# Tuning a minibinder against a desulfoferrodoxin-domain protein

A phenylalanine sits in a loop between a lysine and an asparagine, offering a binder both an aromatic ring to lean on and a backbone to hydrogen-bond with. It belongs to our target, a desulfoferrodoxin ferrous iron-binding domain-containing protein from Alphaproteobacteria.

Target sequence: MSKQKFKKNRRTFIKRLLSLLLLKNLYPLHSYADEENTYLLKGPLAGAFYYTKDKSGRWEKLKESHITSYEINNEILEITTLHEMRGYDHYIIKHILLDKKFNLISEKVFDPSRDTAMSKHNITGFTEKLYVLSICNKHDTWLNIIKL

Starting design, a 66-residue minibinder: DEENENFLFFFIYDLDKKTYSDLYLKEGKPKGNFKIDKPGRYKTAIAPAKPKEKEKARDEFLKKVQ

Backbone model:
Amino acid sequence: MSKQKFKKNRRTFIKRLLSLLLLKNLYPLHSYADEENTYLLKGPLAGAFYYTKDKSGRWEKLKESHITSYEINNEILEITTLHEMRGYDHYIIKHILLDKKFNLISEKVFDPSRDTAMSKHNITGFTEKLYVLSICNKHDTWLNIIKL
Amino acid sequence: DEENENFLFFFIYDLDKKTYSDLYLKEGKPKGNFKIDKPGRYKTAIAPAKPKEKEKARDEFLKKVQ
Repeated sequence: MSKQKFKKNRRTFIKRLLSLLLLKNLYPLHSYADEENTYLLKGPLAGAFYYTKDKSGRWEKLKESHITSYEINNEILEITTLHEMRGYDHYIIKHILLDKKFNLISEKVFDPSRDTAMSKHNITGFTEKLYVLSICNKHDTWLNIIKL
Repeated sequence: DEENENFLFFFIYDLDKKTYSDLYLKEGKPKGNFKIDKPGRYKTAIAPAKPKEKEKARDEFLKKVQ
């Protein structure tokens, strides 16, 4: 796919941001959440102290086995890390789901002898972003953000 | 009040310098000063916690890296 498709989306975003900056004294910008998300996913901490799809740092070659994916069905959030779970030498320790204020919603601690790195979480009543942490015993913590 | 709100703590051990540091995020904005030596080797732990719970979480992290 061409880079022009991605450039078009960024130009639209930039134009929207610039128009909001012209009105900032009259209307508070609702994009504060977007700035926080960008800081967390692409900022200076990502790729150094934790890892994201956009900033995988020293683990770039292992990115596809450590990032998380998710699916929502009937208010159940399913989180998956595509990582082998063959024993305690190298495995995903747990998934942690947090609300926007960093309160724990739920957590799944994995037993690598019998679990795949997939967890299900009831998110009934949550309407705002959620934080996902996926923790590997050898390759650090991986962060994702889920927009509801 | 803020003492009852969660922060997201980052506990960081520099494997080359053998030094500990930490920082935290609070909803909306990061808090604290930090300097990042990239590409450094780090062991890290991330923990949601109230400020009064920080020391316990830090000590557990340090037992695992030391």

That phenylalanine is the target's F102, and the starting binder meets it with N6, L8, L25 and P48. The binder's strands and loops also cover the target's L45, F49 and Y50, and reach a helix carrying E36, Y39 and L40.

Every structure and outcome here is a computed prediction, untested by experiment. Each variant is built on, and compared with, the best design so far: the incumbent.

## N6→D + D16→E

Problem: Weaker or stronger: the binder with N6→D + D16→E?

Solution: Stronger, by prediction. The binder's loop residue N6 rests on the target's F102 and hydrogen-bonds to its backbone and to N103. D6 shifts along, lying against N103, bonding to it through its own backbone, and bonding to the backbone of L104, whose NH could suit a carboxylate.

Position 16, in another loop, has no lasting contact either way, while the binder's I36 gains the target's A48. Neither substitution can be credited alone, and both carry forward in the new incumbent.

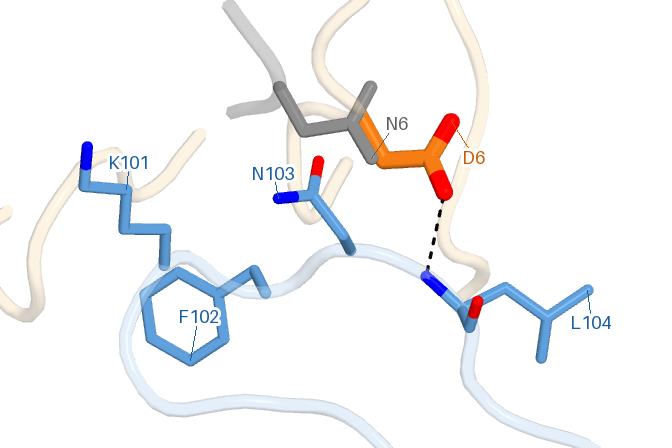
N6→D beside the target's K101, F102, N103 and L104, with the old side chain gray, the new one orange and target residues blue. Throughout, dashed lines are the polar contacts of just the one model drawn; some don't hold up in repeat predictions, and the text doesn't count them.

## T44→V

Problem: What does T44→V do to the binder's affinity for the target?

Solution: It raises the predicted affinity. T44, on the binder's fourth strand, touches the target's F49 and hydrogen-bonds to its backbone. Valine has nearly the same shape with a methyl in place of the hydroxyl, so it keeps the packing and drops the bond. The binder's F10 also reaches the target's L45.

A fully nonpolar neighbor for the F49 ring is apparently worth more than that hydrogen bond. V44 joins the incumbent.

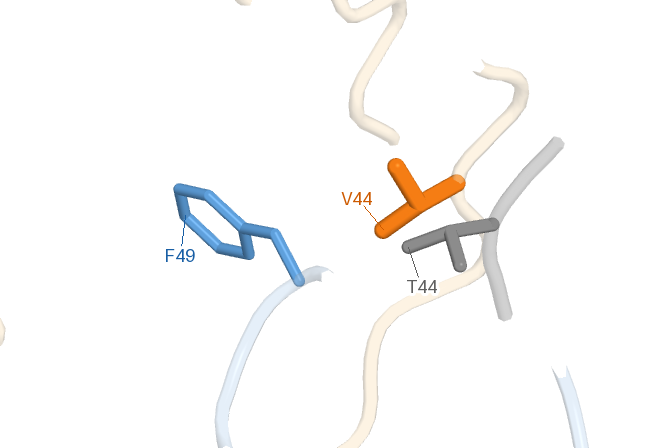
T44→V next to the target's F49.

## E27→L

Problem: If you try E27→L, what outcome for binding would you anticipate?

Solution: A steep decline is predicted. The binder's loop residue E27 only grazes the target's K100, K101 and F102, and leucine brushes E36, K100 and F102 just as lightly. The binder's G28 gains a backbone hydrogen bond to the target's E36, but D6 loses its bonds to N103 and L104.

Such faint contacts at position 27 hardly explain the drop, though its negative charge may matter near the target's lysines. The incumbent keeps E27.

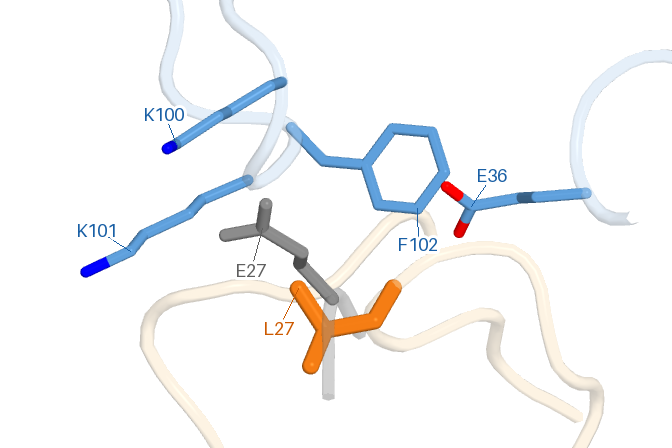
E27→L with the target's E36, K100, K101 and F102.

## D6→L + L25→V + Y42→I

Problem: Does D6→L + L25→V + Y42→I improve recognition of the target?

Solution: No, predicted recognition worsens. L6 lies against the target's F102 and N103 without the hydrogen bonds of aspartate. On the binder's second strand, the shorter V25 trades the target's F102 for L40. On the fourth, I42 touches the target's F49 as tyrosine does, and P48 picks up F102.

The lost bonds and the shorter reach at 25 are both plausible costs, but this variant cannot separate them. It is dropped.

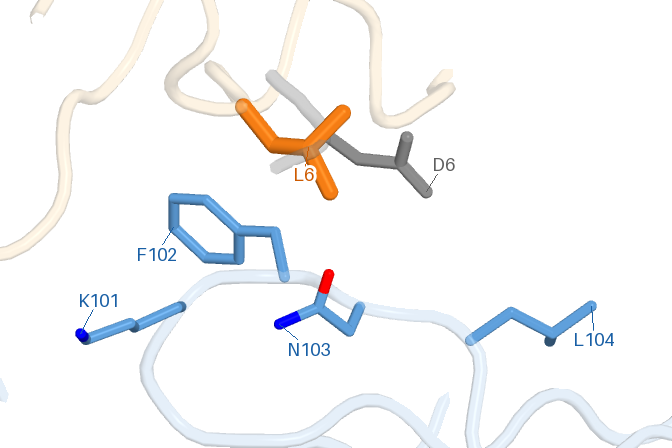
D6→L beside the target's K101, F102, N103 and L104.

## F10→N

Problem: How does F10→N alter the interaction between binder and target?

Solution: The modelled interaction is greatly diminished. In the incumbent, F10 projects from the first strand onto the target's L45, F49 and Y50. With asparagine there, the binder cannot be placed reliably. A small polar amide is probably a poor replacement for a ring covering this greasy patch, and F10 stays.

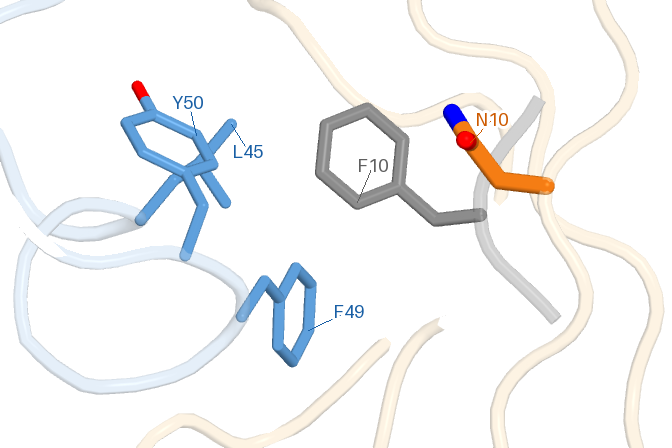
F10→N among the target's L45, F49 and Y50.

## K29→R + K31→M + G32→S

Problem: Weaker or stronger: the binder with K29→R + K31→M + G32→S?

Solution: Neither; predicted binding is about the same. These binder positions, on the third strand and the following loop, make no persistent target contact in the incumbent. Only M31 acquires one, against the target's Y39, while the binder's F10 lets go of L45. The stretch seems to tolerate these changes without profiting, so the incumbent stands.

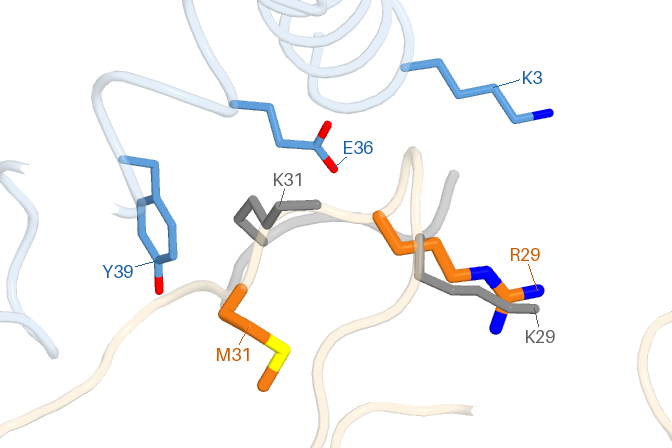
K31→M and K29→R with the target's K3, E36 and Y39.

## E5→W + L8→F

Problem: What does E5→W + L8→F do to affinity?

Solution: It sharply lowers the predicted affinity. The binder's loop residue E5 forms a salt bridge with the target's K101, and L8, on the first strand, nestles against L98 and F102. The variant's binding mode is uncertain. Tryptophan cannot supply the charge, and phenylalanine may crowd a space that fits leucine. Either could be responsible, and neither is kept.

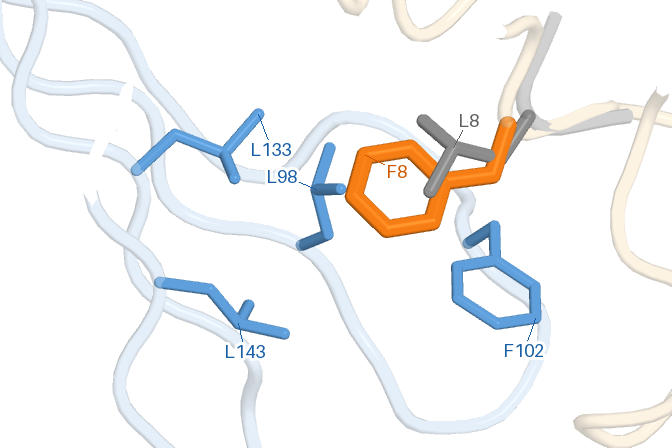
L8→F near the target's L98, F102, L133 and L143.

## K26→R + R41→W + I46→K

Problem: What would you anticipate for binding with K26→R + R41→W + I46→K?

Solution: A large predicted decline. The binder's K26, on the second strand, skims the target's F102, and R41, in a loop, has no stable partner. I46, on the fourth strand, sits against the target's Y50 and T141.

No dependable complex emerges for the variant. Putting a charge in place of the packed isoleucine is the likeliest cause, although it is not tested alone. The incumbent is unchanged.

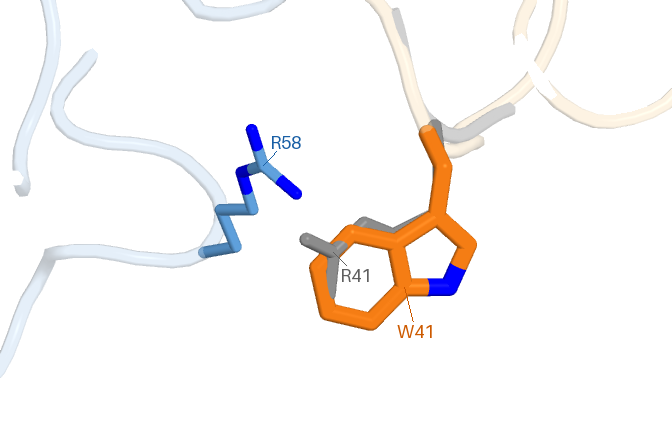
R41→W near the target's R58, with the variant overlaid on the earlier design's pose.

## L25→N

Problem: Does L25→N improve recognition of the target?

Solution: No, predicted recognition becomes far worse. The binder's L25 leans on the target's F102, and with asparagine the model finds no convincing way to dock. The two side chains are similar in size, which points to polarity: an amide is costly to bury beside an aromatic ring without hydrogen-bond partners. L25 stays.

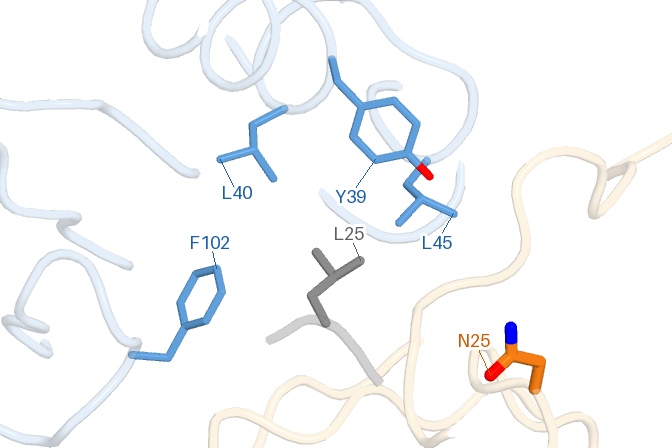
L25→N with the target's Y39, L40, L45 and F102, the variant superimposed on the earlier design's pose.

## K26→L

Problem: How does K26→L alter the interaction with the target?

Solution: The predicted interaction is diminished. The binder's K26 has only a glancing contact with the target's F102, and leucine makes no regular contact at all. Elsewhere, the binder's F34 gains the target's F49 while F10 loses L45. These small shifts offer no clear explanation, and the incumbent retains lysine.

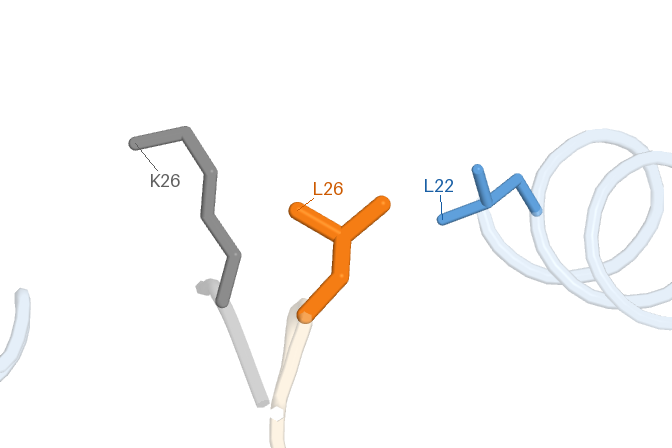
K26→L and the target's L22, with the old binder overlaid on the new pose.

## K31→Y + G32→W + P48→Y

Problem: Weaker or stronger: the binder with K31→Y + G32→W + P48→Y?

Solution: Much weaker, by prediction. The binder's K31 and G32 do not hold the target, but P48, on the fourth strand, tucks against the target's L98 and L104. The variant has no trustworthy bound arrangement. Tyrosine may overfill proline's niche, or the aromatics at 31 and 32 may disturb the binder's fold. All are discarded.

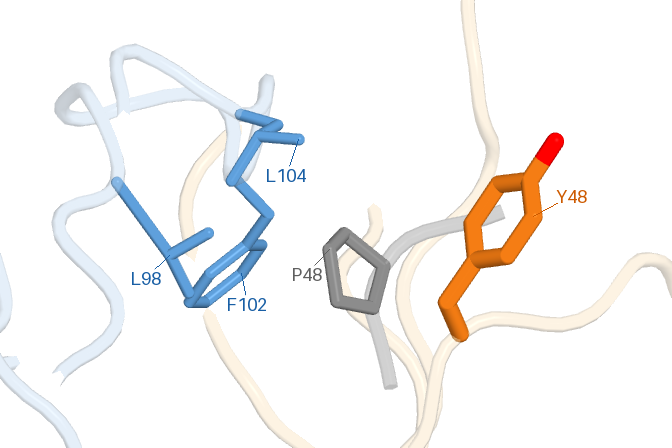
P48→Y by the target's L98, F102 and L104, with the variant placed on the earlier design's pose.

## K17→I + E27→N + K31→E

Problem: What does K17→I + E27→N + K31→E do to affinity?

Solution: It lowers the predicted affinity. Binder positions 17, in a loop, and 31 lack lasting contacts before and after. N27 drifts from the target's K100, K101 and F102 to graze E36. The binder's D6 loses its bond to the target's L104, and F10 loses L45.

As with E27→L, removing this charge coincides with a looser hold by D6, though the accompanying substitutions leave the cause open. The incumbent remains.

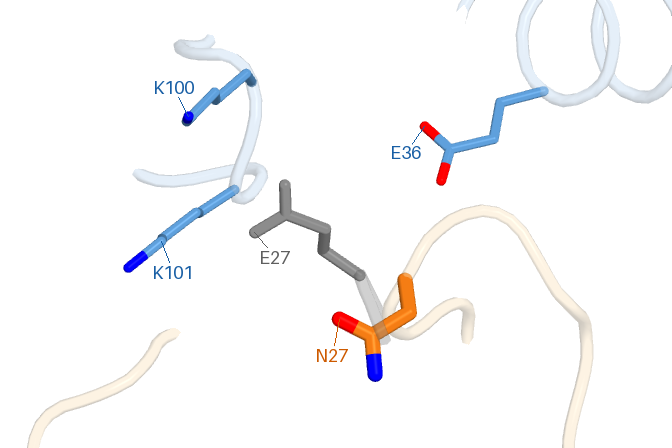
E27→N with the target's E36, K100 and K101.

## L25→Y

Problem: If you try L25→Y, what would you anticipate for binding?

Solution: A predicted decline. The binder's Y25 keeps leucine's contact with the target's F102, adds L40 and E36, and hydrogen-bonds to E36. Those extra contacts do not account for the loss. Taken with asparagine and valine, the result suggests that this spot prefers a nonpolar side chain of about leucine's size, which the incumbent keeps.

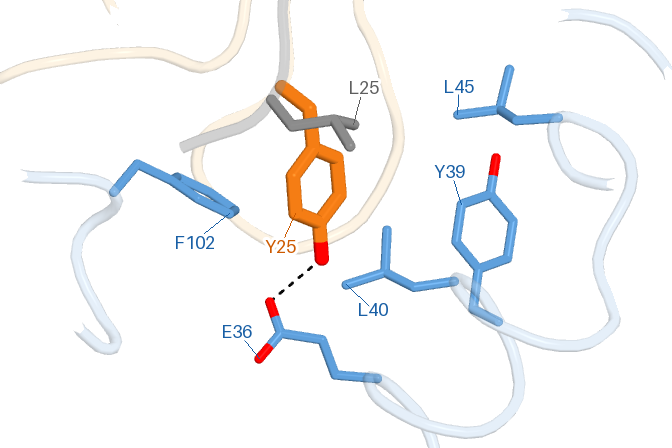
L25→Y among the target's E36, Y39, L40, L45 and F102.

## K31→L + F34→L

Problem: Does K31→L + F34→L improve recognition of the target?

Solution: No, predicted recognition worsens greatly. The binder's K31 has no fixed partner, while F34 reaches from a loop to the target's L45. The variant cannot be docked with any certainty. Since position 31 accepts methionine in an earlier variant, suspicion falls on losing the F34 ring, though that is not isolated. Neither substitution is kept.

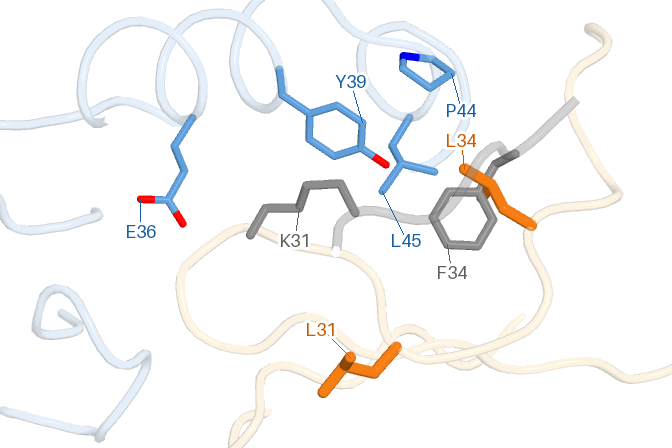
F34→L and K31→L near the target's E36, Y39, P44 and L45, with the variant overlaid on the earlier design's pose.

## N4→E + D6→N + F7→K

Problem: How does N4→E + D6→N + F7→K alter the interaction with the target?

Solution: The predicted interaction is enhanced. The binder's N6 gives up aspartate's bond to the target's L104 and returns to its original grip, resting on F102 and bonding to its backbone and to N103. Loop position 4 stays out of contact. On the first strand, K7 brushes F102 where phenylalanine has no regular partner. The binder's L25 gains the target's L40 and F34 gains F49, while F10 loses L45 and F49.

Aspartate at 6 is evidently dispensable in this setting. Replacing a possibly exposed phenylalanine with lysine may help too, but the credit cannot be divided. This variant becomes the incumbent.

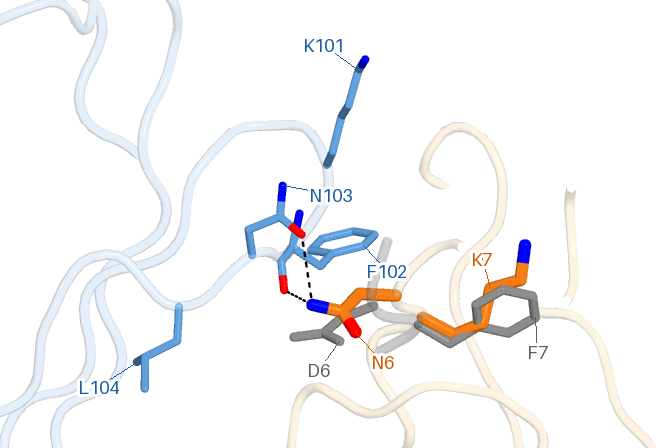
D6→N and F7→K beside the target's K101, F102, N103 and L104.

## P30→W

Problem: Weaker or stronger: the binder with P30→W?

Solution: Far weaker, in the prediction. P30, on the binder's third strand, fits against the target's Y39 and L45. Tryptophan leaves Y39 and spreads across L40, L45 and Y50. Meanwhile the binder's F34 loses the target's L45, and I36 loses P44. The bulky ring seems to win its contacts by displacing its neighbors, so P30 stays.

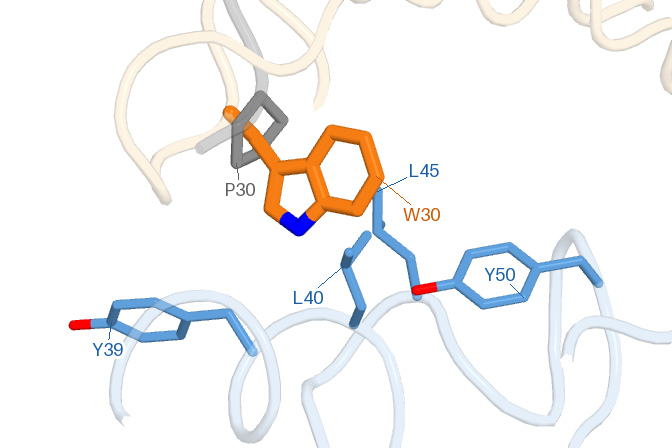
P30→W among the target's Y39, L40, L45 and Y50.

## The final design

The best design overall is the incumbent produced by N4→E + D6→N + F7→K.

Final sequence: DEEEENKLFFFIYDLEKKTYSDLYLKEGKPKGNFKIDKPGRYKVAIAPAKPKEKEKARDEFLKKVQ

Relative to the start it carries N4→E + F7→K + D16→E + T44→V, with position 6 back at asparagine. Its predicted binding is far better, and its interface is modelled with confidence.

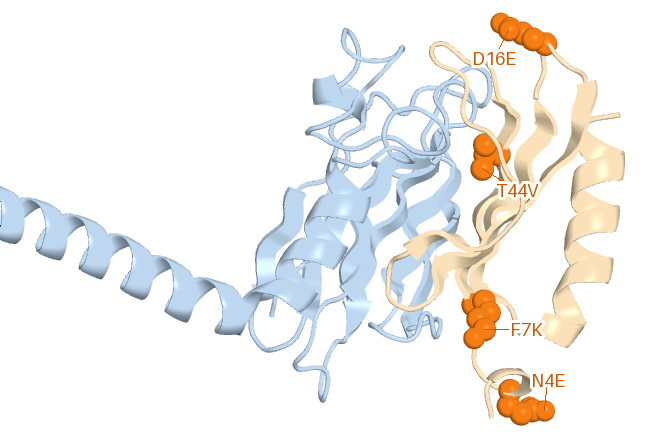
The final complex, target pale blue and binder pale orange, with side chains that differ from the start shown as orange spheres.

## What this target wants from a binder

The predictions favor close nonpolar cover for the target's L45, F49 and Y50. The binder supplies it with rings at F10, F34 and Y42, and aliphatic side chains at I12, L23, I36, V44 and I46. Single substitutions support phenylalanine over asparagine at 10 and valine over threonine at 44. Compact proline at 30 suits the target's Y39 and L45.

Around the target's F102, the predictions favor leucine at binder position 25 and a hydrogen-bonding asparagine or aspartate at 6. They also favor keeping E27 and K26, despite their faint contacts. The case for E5, L8, F34, I46 and P48 is less certain, because each is changed only alongside others.

The substitutions to avoid, on these predictions, are polar groups in the nonpolar contacts, large aromatics where leucine or proline already fits, and greasy replacements for the charged residues at 26 and 27.